An arginine on a surface loop, paired with an aspartate of the binder, was the most distinctive residue of this site on a bacterial thioesterase-like protein. The binder was a nanobody, numbered here sequentially along its chain. All structures and binding outcomes were computer predictions, not measurements.

Target sequence: MPLVHNSRVQPEWIDYNGHMSEAFYVLIFGHATDAFLDAIGLDAETRSQAKVSAYTVEAHIRYVREVQEGEAVEVQTQLVGHDAKRAHLFHTMARAADGTVVATEEILVLHVDTQAGGTAPFQPVAANALEQLQKRHDRLPRPQDVARAITMPSRSVTG

Starting nanobody: QVQLQESGGGLVQPGGSLRLSCAASGRISSRYSASWFRQAPGKEREFVAVASGIGSTTFYADSVQGRFTVSRDDAKNTVYLQMNSLKPEDTAVYYCAILDDDYRGDDKQYWGQGTQVTVSS

Folding the sequences together gives this model.
Amino acid sequence: MPLVHNSRVQPEWIDYNGHMSEAFYVLIFGHATDAFLDAIGLDAETRSQAKVSAYTVEAHIRYVREVQEGEAVEVQTQLVGHDAKRAHLFHTMARAADGTVVATEEILVLHVDTQAGGTAPFQPVAANALEQLQKRHDRLPRPQDVARAITMPSRSVTG
Amino acid sequence: QVQLQESGGGLVQPGGSLRLSCAASGRISSRYSASWFRQAPGKEREFVAVASGIGSTTFYADSVQGRFTVSRDDAKNTVYLQMNSLKPEDTAVYYCAILDDDYRGDDKQYWGQGTQVTVSS
Repeated sequence: MPLVHNSRVQPEWIDYNGHMSEAFYVLIFGHATDAFLDAIGLDAETRSQAKVSAYTVEAHIRYVREVQEGEAVEVQTQLVGHDAKRAHLFHTMARAADGTVVATEEILVLHVDTQAGGTAPFQPVAANALEQLQKRHDRLPRPQDVARAITMPSRSVTG
Repeated sequence: QVQLQESGGGLVQPGGSLRLSCAASGRISSRYSASWFRQAPGKEREFVAVASGIGSTTFYADSVQGRFTVSRDDAKNTVYLQMNSLKPEDTAVYYCAILDDDYRGDDKQYWGQGTQVTVSS
């Protein structure tokens, strides 16, 4: 029911410790955002022809676990909310083998008119796709970490 | 300390349904992940399904996709596995596992004792 994007950790994404570098988590999430745009009818060709763009204006990433070379990962994307010109997404990356969550990314996407400059409402096809996706995703549990701020953990009290 | 108690296993005919429950006692964060694993005699334990608190996502092994549904009731600290369209190859001991993730990377994992599911042929 959420949108799904699959990826596999490439050798080029690995640091000297044998684990995927943090930058490539962001790359995979970027591909998942592109898959979301494709799903609502805003693929690269459509954006170019219509002189519009969809721009990530805020992102919050949590790195939960390492992944190794060759591992398959799945990103599940939930549309948390939207309005006439914005989409609020929550991406969850998990190992494909057992669904263990390895990272999350919460983003705000802004629709812009690149010819006129400035923000603009989604075109009718994309706006309708967002409404239909929102109806489906409203049936999903809200991600617990939506709008979570970075804080220092509380010191544990142990007996 | 977290203790897990599974229930709902039993004998069922092929095509039947069972609902497993896993009740957790003790303190766990709302961001815990709850997994089901299974082990048939002479085989390695295999992943079945997970309901993750982080992202509020579910994930299924290919062999059970579309037949099994995992869910959580955080108010009751209970996790469920609804098993439909059961097949003889689903016969196994089913284990509940909870991964209680904290921000310090000090993950703690707890296991239940298992409940037998037998799908008669």

That arginine was the target's Arg65, and its partner was Asp107 in CDR3. CDR2 lay across target strands bearing Glu74, Gln76 and Thr92, while the binder's framework Phe47 rested against target Asp98. Each trial mutated the best design so far, called the parent.

Binding was evaluated for R104Y, which was predicted neither to help nor to hurt. In CDR3, the arginine had hydrogen-bonded to target Ser156, whereas the tyrosine bonded to Arg148 and the Thr151 backbone and lay against Met152 and Pro153. The exchange appeared even, and the parent stayed.

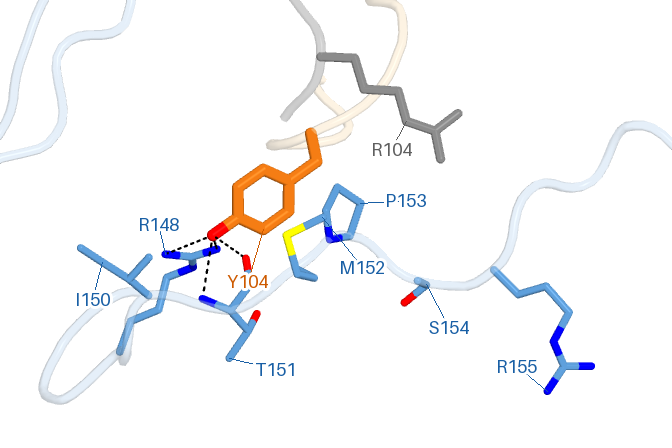
R104Y near target Arg148, Thr151 and Pro153, with the old side chain gray, the new one orange and target residues blue. Here and below, any dashes link polar atoms that lie close in one sampled model; the text follows the consensus of the predictions, so the two can differ.

With V50I, S56T and L99F in place, the binder fell far below the parent in predicted binding. In CDR2, Val50 had touched target Gly99 and Ser56 had bonded to the Arg142 backbone; CDR3's Leu99 had grazed Arg65. All three mutations added bulk, but without a reliable pose none could be singled out.

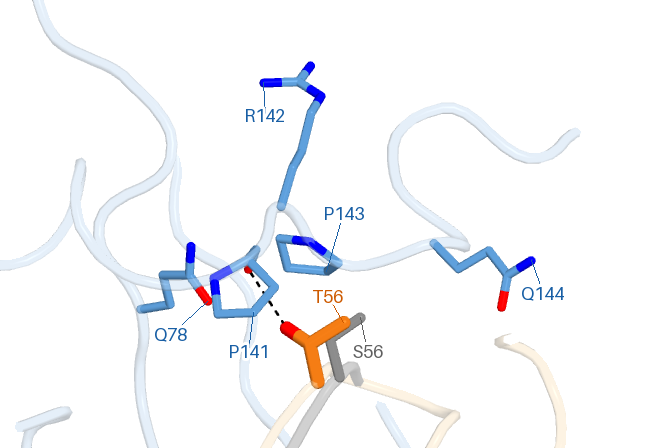
S56T near target Pro141, Arg142 and Gln144.

The binder with S52T, T57A and G105Y was a stronger predicted hit and became the parent. In CDR2, Thr52's extra methyl group firmed up a faint contact with target Val101, and the smaller Ala57 kept Thr92 while releasing Gln76. Tyr105 in CDR3, like the glycine before it, found no lasting partner. Framework Phe37 and Phe47 gained contacts along target Ala97 to Gly99, suggesting a snugger fit, though the credit could not be divided.

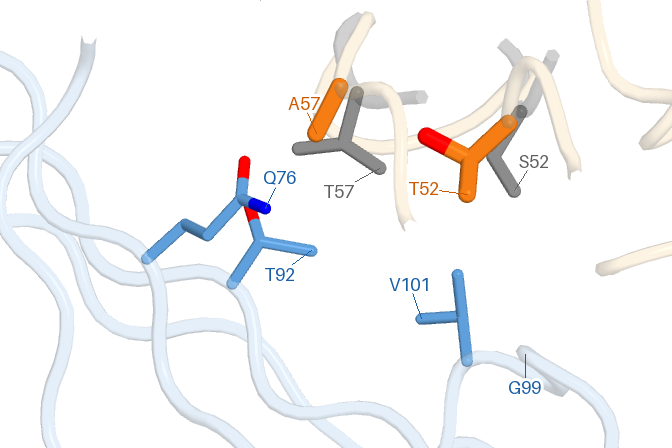
T57A and S52T near target Gln76, Thr92 and Val101.

Binding was evaluated for S56W, which hurt the prediction severely. The serine had only skimmed the target loop from Pro141 to Gln144. Tryptophan pressed against it, but the binder's Ser30 and Gly53 lost their backbone hydrogen bonds to Gln144, so the large ring probably displaced a useful arrangement.

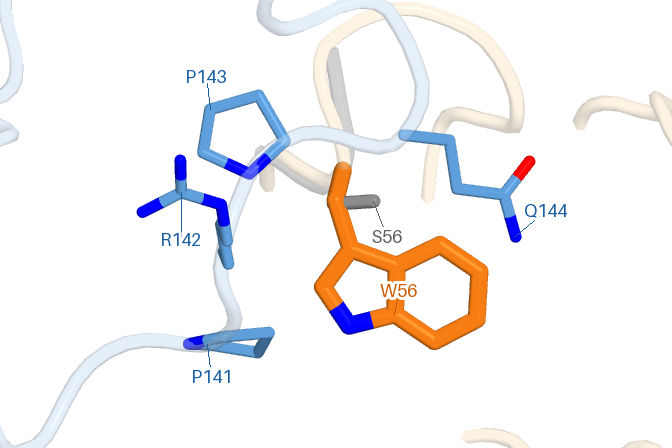
S56W near target Pro141, Pro143 and Gln144.

With G55H in place, the binder was predicted to underperform the parent badly. This CDR2 glycine had sat lightly against target Phe90, Thr92 and Pro143, and the variant had no dependable pose. Histidine may have lacked room, or the loop may have needed glycine's flexibility.

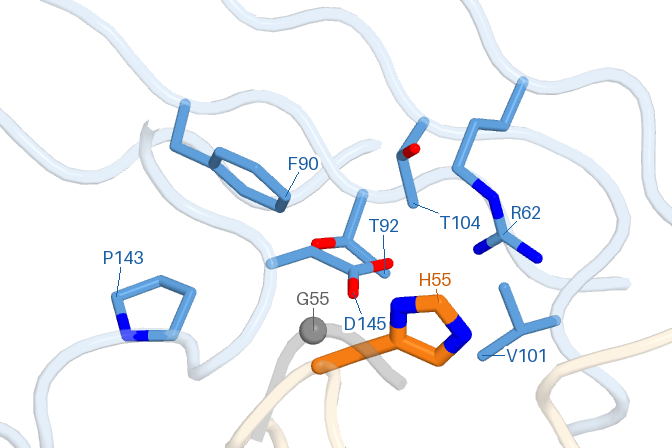
G55H near target Phe90, Thr92 and Pro143.

The binder with L99F alone was a comparable predicted hit and was not kept. Leucine had rested on target Arg65; phenylalanine made no stable contact, and the binder's Asp107 lost its salt bridge while Ile54 gained target Val64. This tolerance, albeit in a newer parent, cast suspicion on V50I or S56T for the earlier loss.

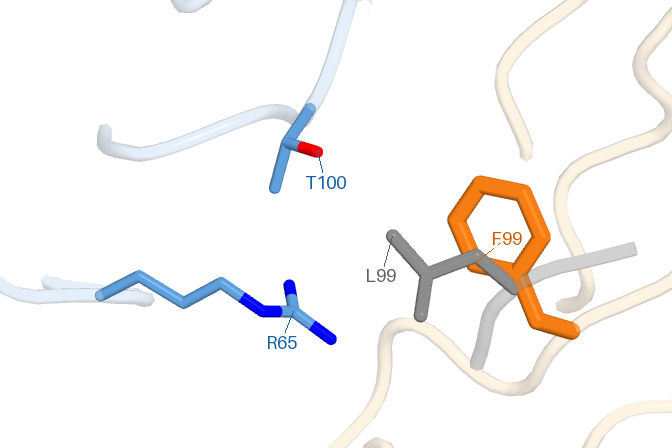
L99F near target Arg65 and Thr100.

Binding was evaluated for A57V with L99R, which together were predicted to hurt greatly. Valine reached target Gln76 as well as Thr92, while the binder's Phe59 lost Thr92. Arg99 replaced leucine's packing with a positive charge near target Arg65 and Arg95. Crowding and repulsion were both plausible causes.

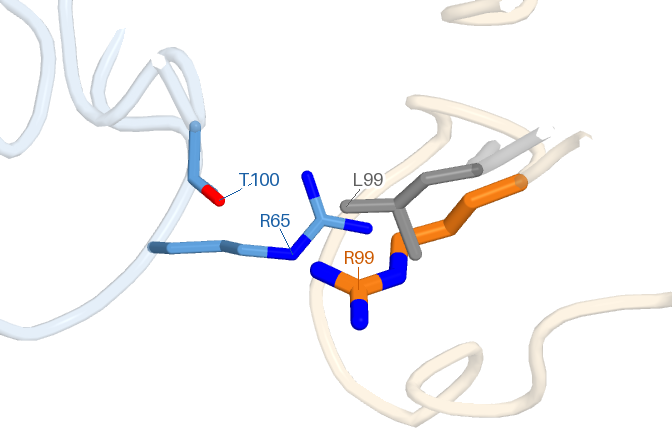
L99R near target Arg65 and Thr100.

With F59Y and D100Y in place, the binder trailed the parent by a wide predicted margin and had no trustworthy pose. Phe59 in CDR2 had covered target Glu74, Gln76, Thr92 and Ala94, and Asp100 in CDR3 had made a backbone hydrogen bond to Arg65. The added hydroxyl may not have fitted, or losing an acid near that arginine may have mattered.

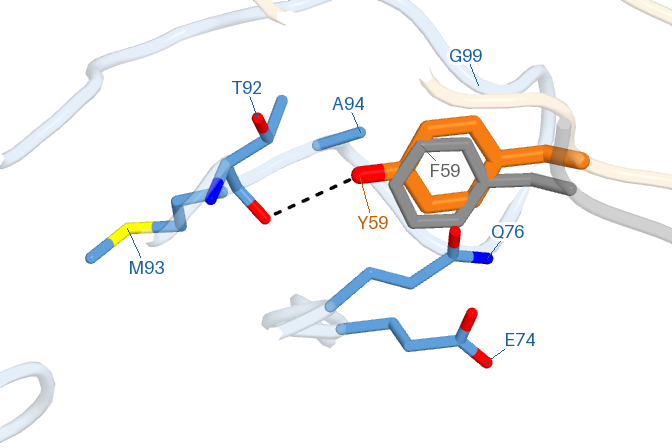
F59Y near target Glu74, Gln76, Thr92 and Ala94.

The binder with Y103Q was a stronger predicted hit and became the parent. The CDR3 tyrosine had leaned on and hydrogen-bonded to target Arg62. Glutamine instead made a backbone hydrogen bond to Arg65, and the binder's Asp101 lost its salt bridge there. The contacts did not readily explain the gain; perhaps the slimmer side chain let CDR3 settle better.

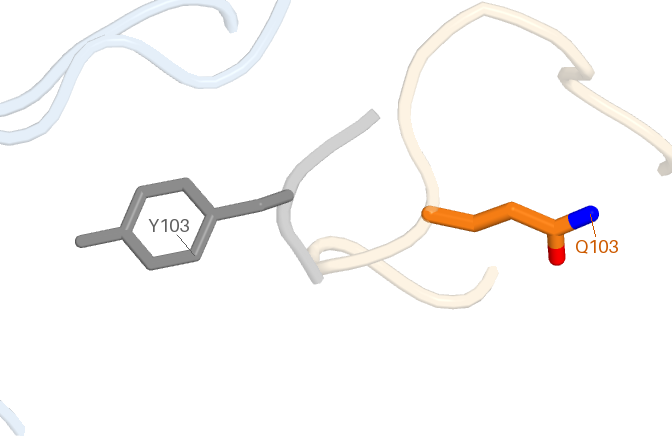
Y103Q, with the old binder laid onto the new pose and no target residue near enough to draw.

Binding was evaluated for I54M, which sharply worsened the prediction. The CDR2 isoleucine had packed against target Val101. Methionine left it for Arg62, Val64, Thr104 and Asp145, with backbone bonds to Gln144 and Asp145. More contacts did not mean a better design, and the compact, branched isoleucine probably suited its hydrophobic partner better.

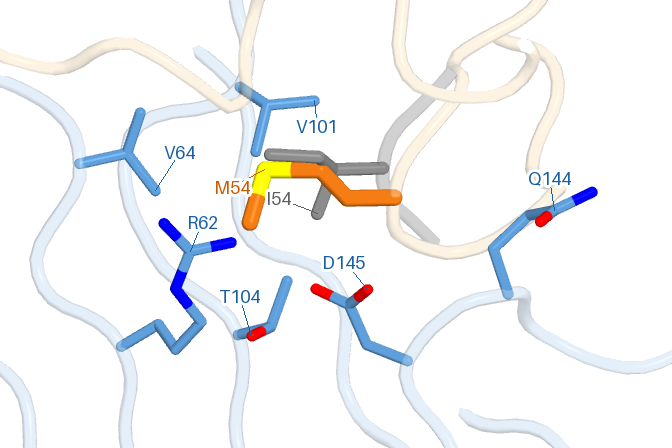
I54M near target Arg62, Val64, Val101 and Asp145.

With R31S and L99R in place, the binder was predicted to outperform the parent and replaced it. In CDR1, position 31 only brushed target Gln144 either way, but serine removed a positive charge that had lain near target Arg62 and Arg148 in the starting design. Arg99 gained a hydrogen bond to target Thr100 despite neighboring Arg65, and the binder's Ile54 added Val64. Neither mutation was isolated, but Arg99's acceptance here made A57V the likelier cause of that earlier setback.

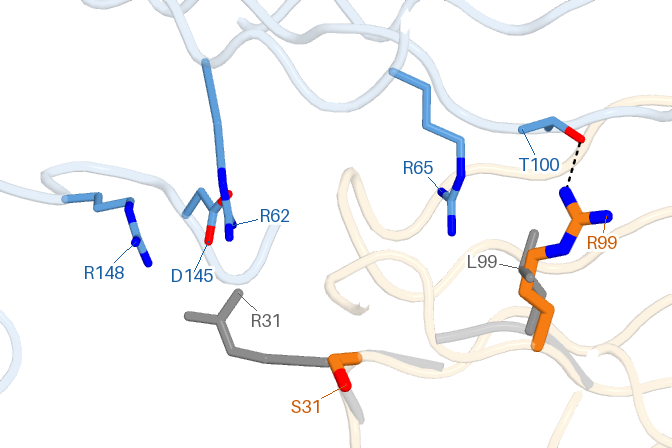
L99R and R31S near target Arg62, Arg65, Thr100 and Arg148.

The binder with G53V, F59N and D101E was a far weaker predicted hit, with no reliable pose. Gly53 and Asp101 had made backbone hydrogen bonds to target Gln144 and Arg65, respectively. Valine could have strained the CDR2 turn, and asparagine lacked Phe59's broad face for covering the strands, but the effects were inseparable.

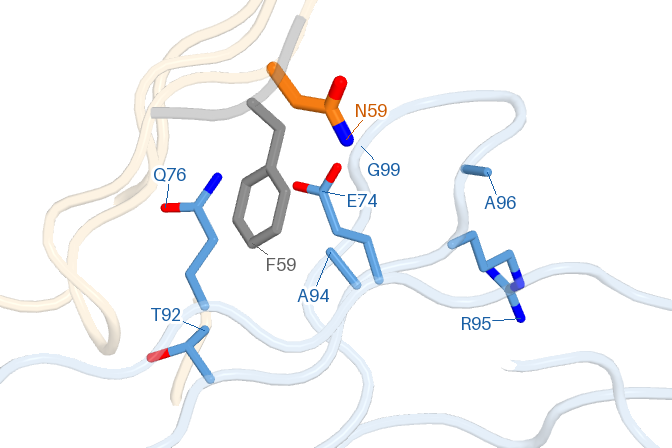
F59N near target Glu74, Gln76, Thr92 and Ala94.

Binding was evaluated for T58P, which was predicted to do great harm. The backbone hydrogen bond to target Gln76 survived, but the binder's Ala57 moved from Thr92 to Pro2, and Ser56 settled on Pro143. Proline's rigid ring probably distorted this stretch of CDR2.

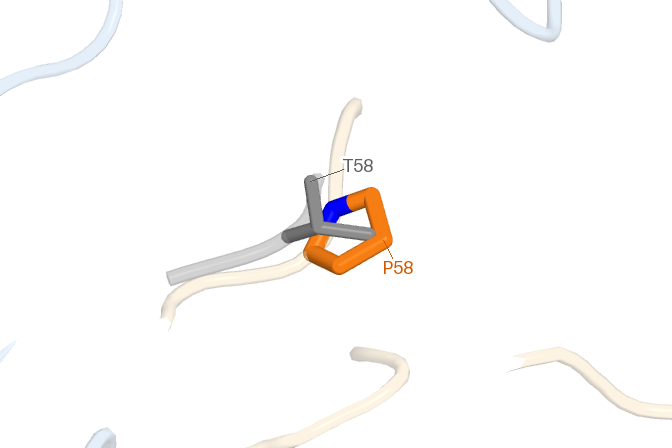
T58P, with no target residue near enough to draw.

With G55I, S56Y and F59N in place, the binder greatly underperformed the parent in the model and yielded no convincing pose. Two small residues near target Pro143 had become bulky, and the ring over Thr92 and Ala94 was gone. This echoed G55H and S56W without isolating a cause.

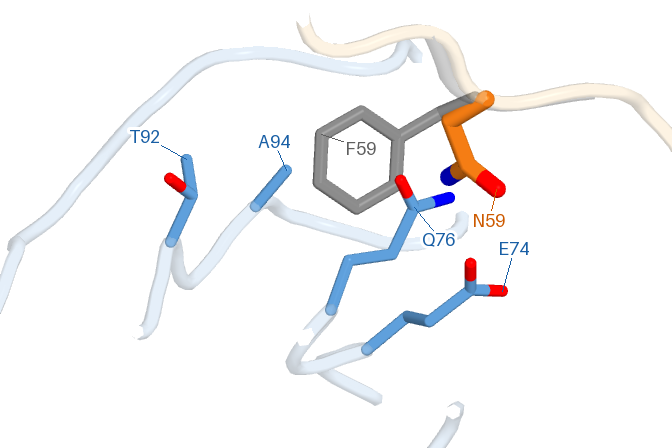
F59N near target Glu74, Gln76, Thr92 and Ala94, with the variant laid onto the parent's pose.

The binder with T58Q, F59Q and D101M was a much weaker predicted hit, and its pose was uncertain. The mutations altered residues whose backbones had bonded to target Gln76 and Arg65, and again removed the Phe59 ring. Losing that ring, or an acid beside Arg65, may have contributed.

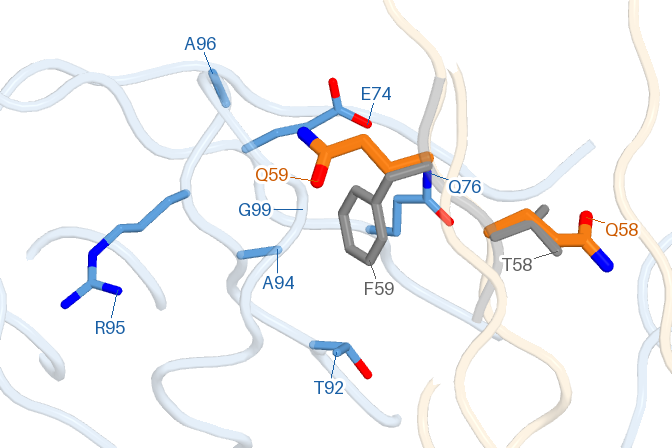
F59Q and T58Q near target Glu74, Gln76 and Thr92, with the variant laid onto the parent's pose.

Binding was evaluated for S31R with D107S, which hurt the prediction. The restored Arg31 still only grazed target Gln144, while Ser107 gave up the salt bridge to Arg65. The binder's Arg104 also came near target Arg62 and Arg148. Both mutations made the binder more positive, which probably suited this arginine-rich patch poorly, and the parent stayed.

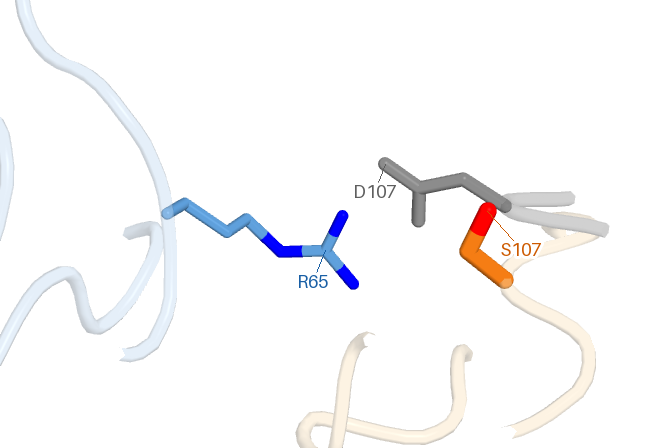
D107S near target Arg65.

The best design carried R31S, S52T, T57A, L99R, Y103Q and G105Y. It was predicted to bind far better than the start, with a confidently modelled interface.

Final nanobody: QVQLQESGGGLVQPGGSLRLSCAASGRISSSYSASWFRQAPGKEREFVAVATGIGSATFYADSVQGRFTVSRDDAKNTVYLQMNSLKPEDTAVYYCAIRDDDQRYDDKQYWGQGTQVTVSS

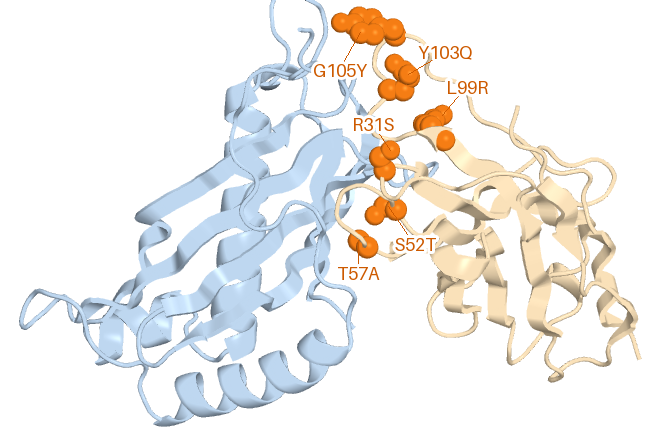
The final complex, with the target pale blue, the binder pale orange and side chains that differ from the start as orange spheres.

For this target, the predictions favored a compact CDR2: Thr52 and Ile54 against target Val101, small residues at binder positions 55 to 57, and backbone hydrogen bonds from Ser30 and Gly53 to target Gln144 and from Thr58 to target Gln76. The binder's Phe59 covered the strands, although it was never changed alone, and framework Phe37 and Phe47 lay against the loop around target Asp98. In CDR3, the favored design had glutamine at 103, salt bridges from Asp102 and Asp107 to target Arg62 and Arg65, and backbone bonds from Asp100 and Asp101 to Arg65.

The predictions argued against bulk at binder positions 55 and 56, methionine at 54 and proline at 58. More tentatively, they disfavored replacing Phe59 or stripping acids from CDR3. Added positive charge called for caution near the target's arginines, though Arg99, with a hydrogen bond of its own, was accommodated.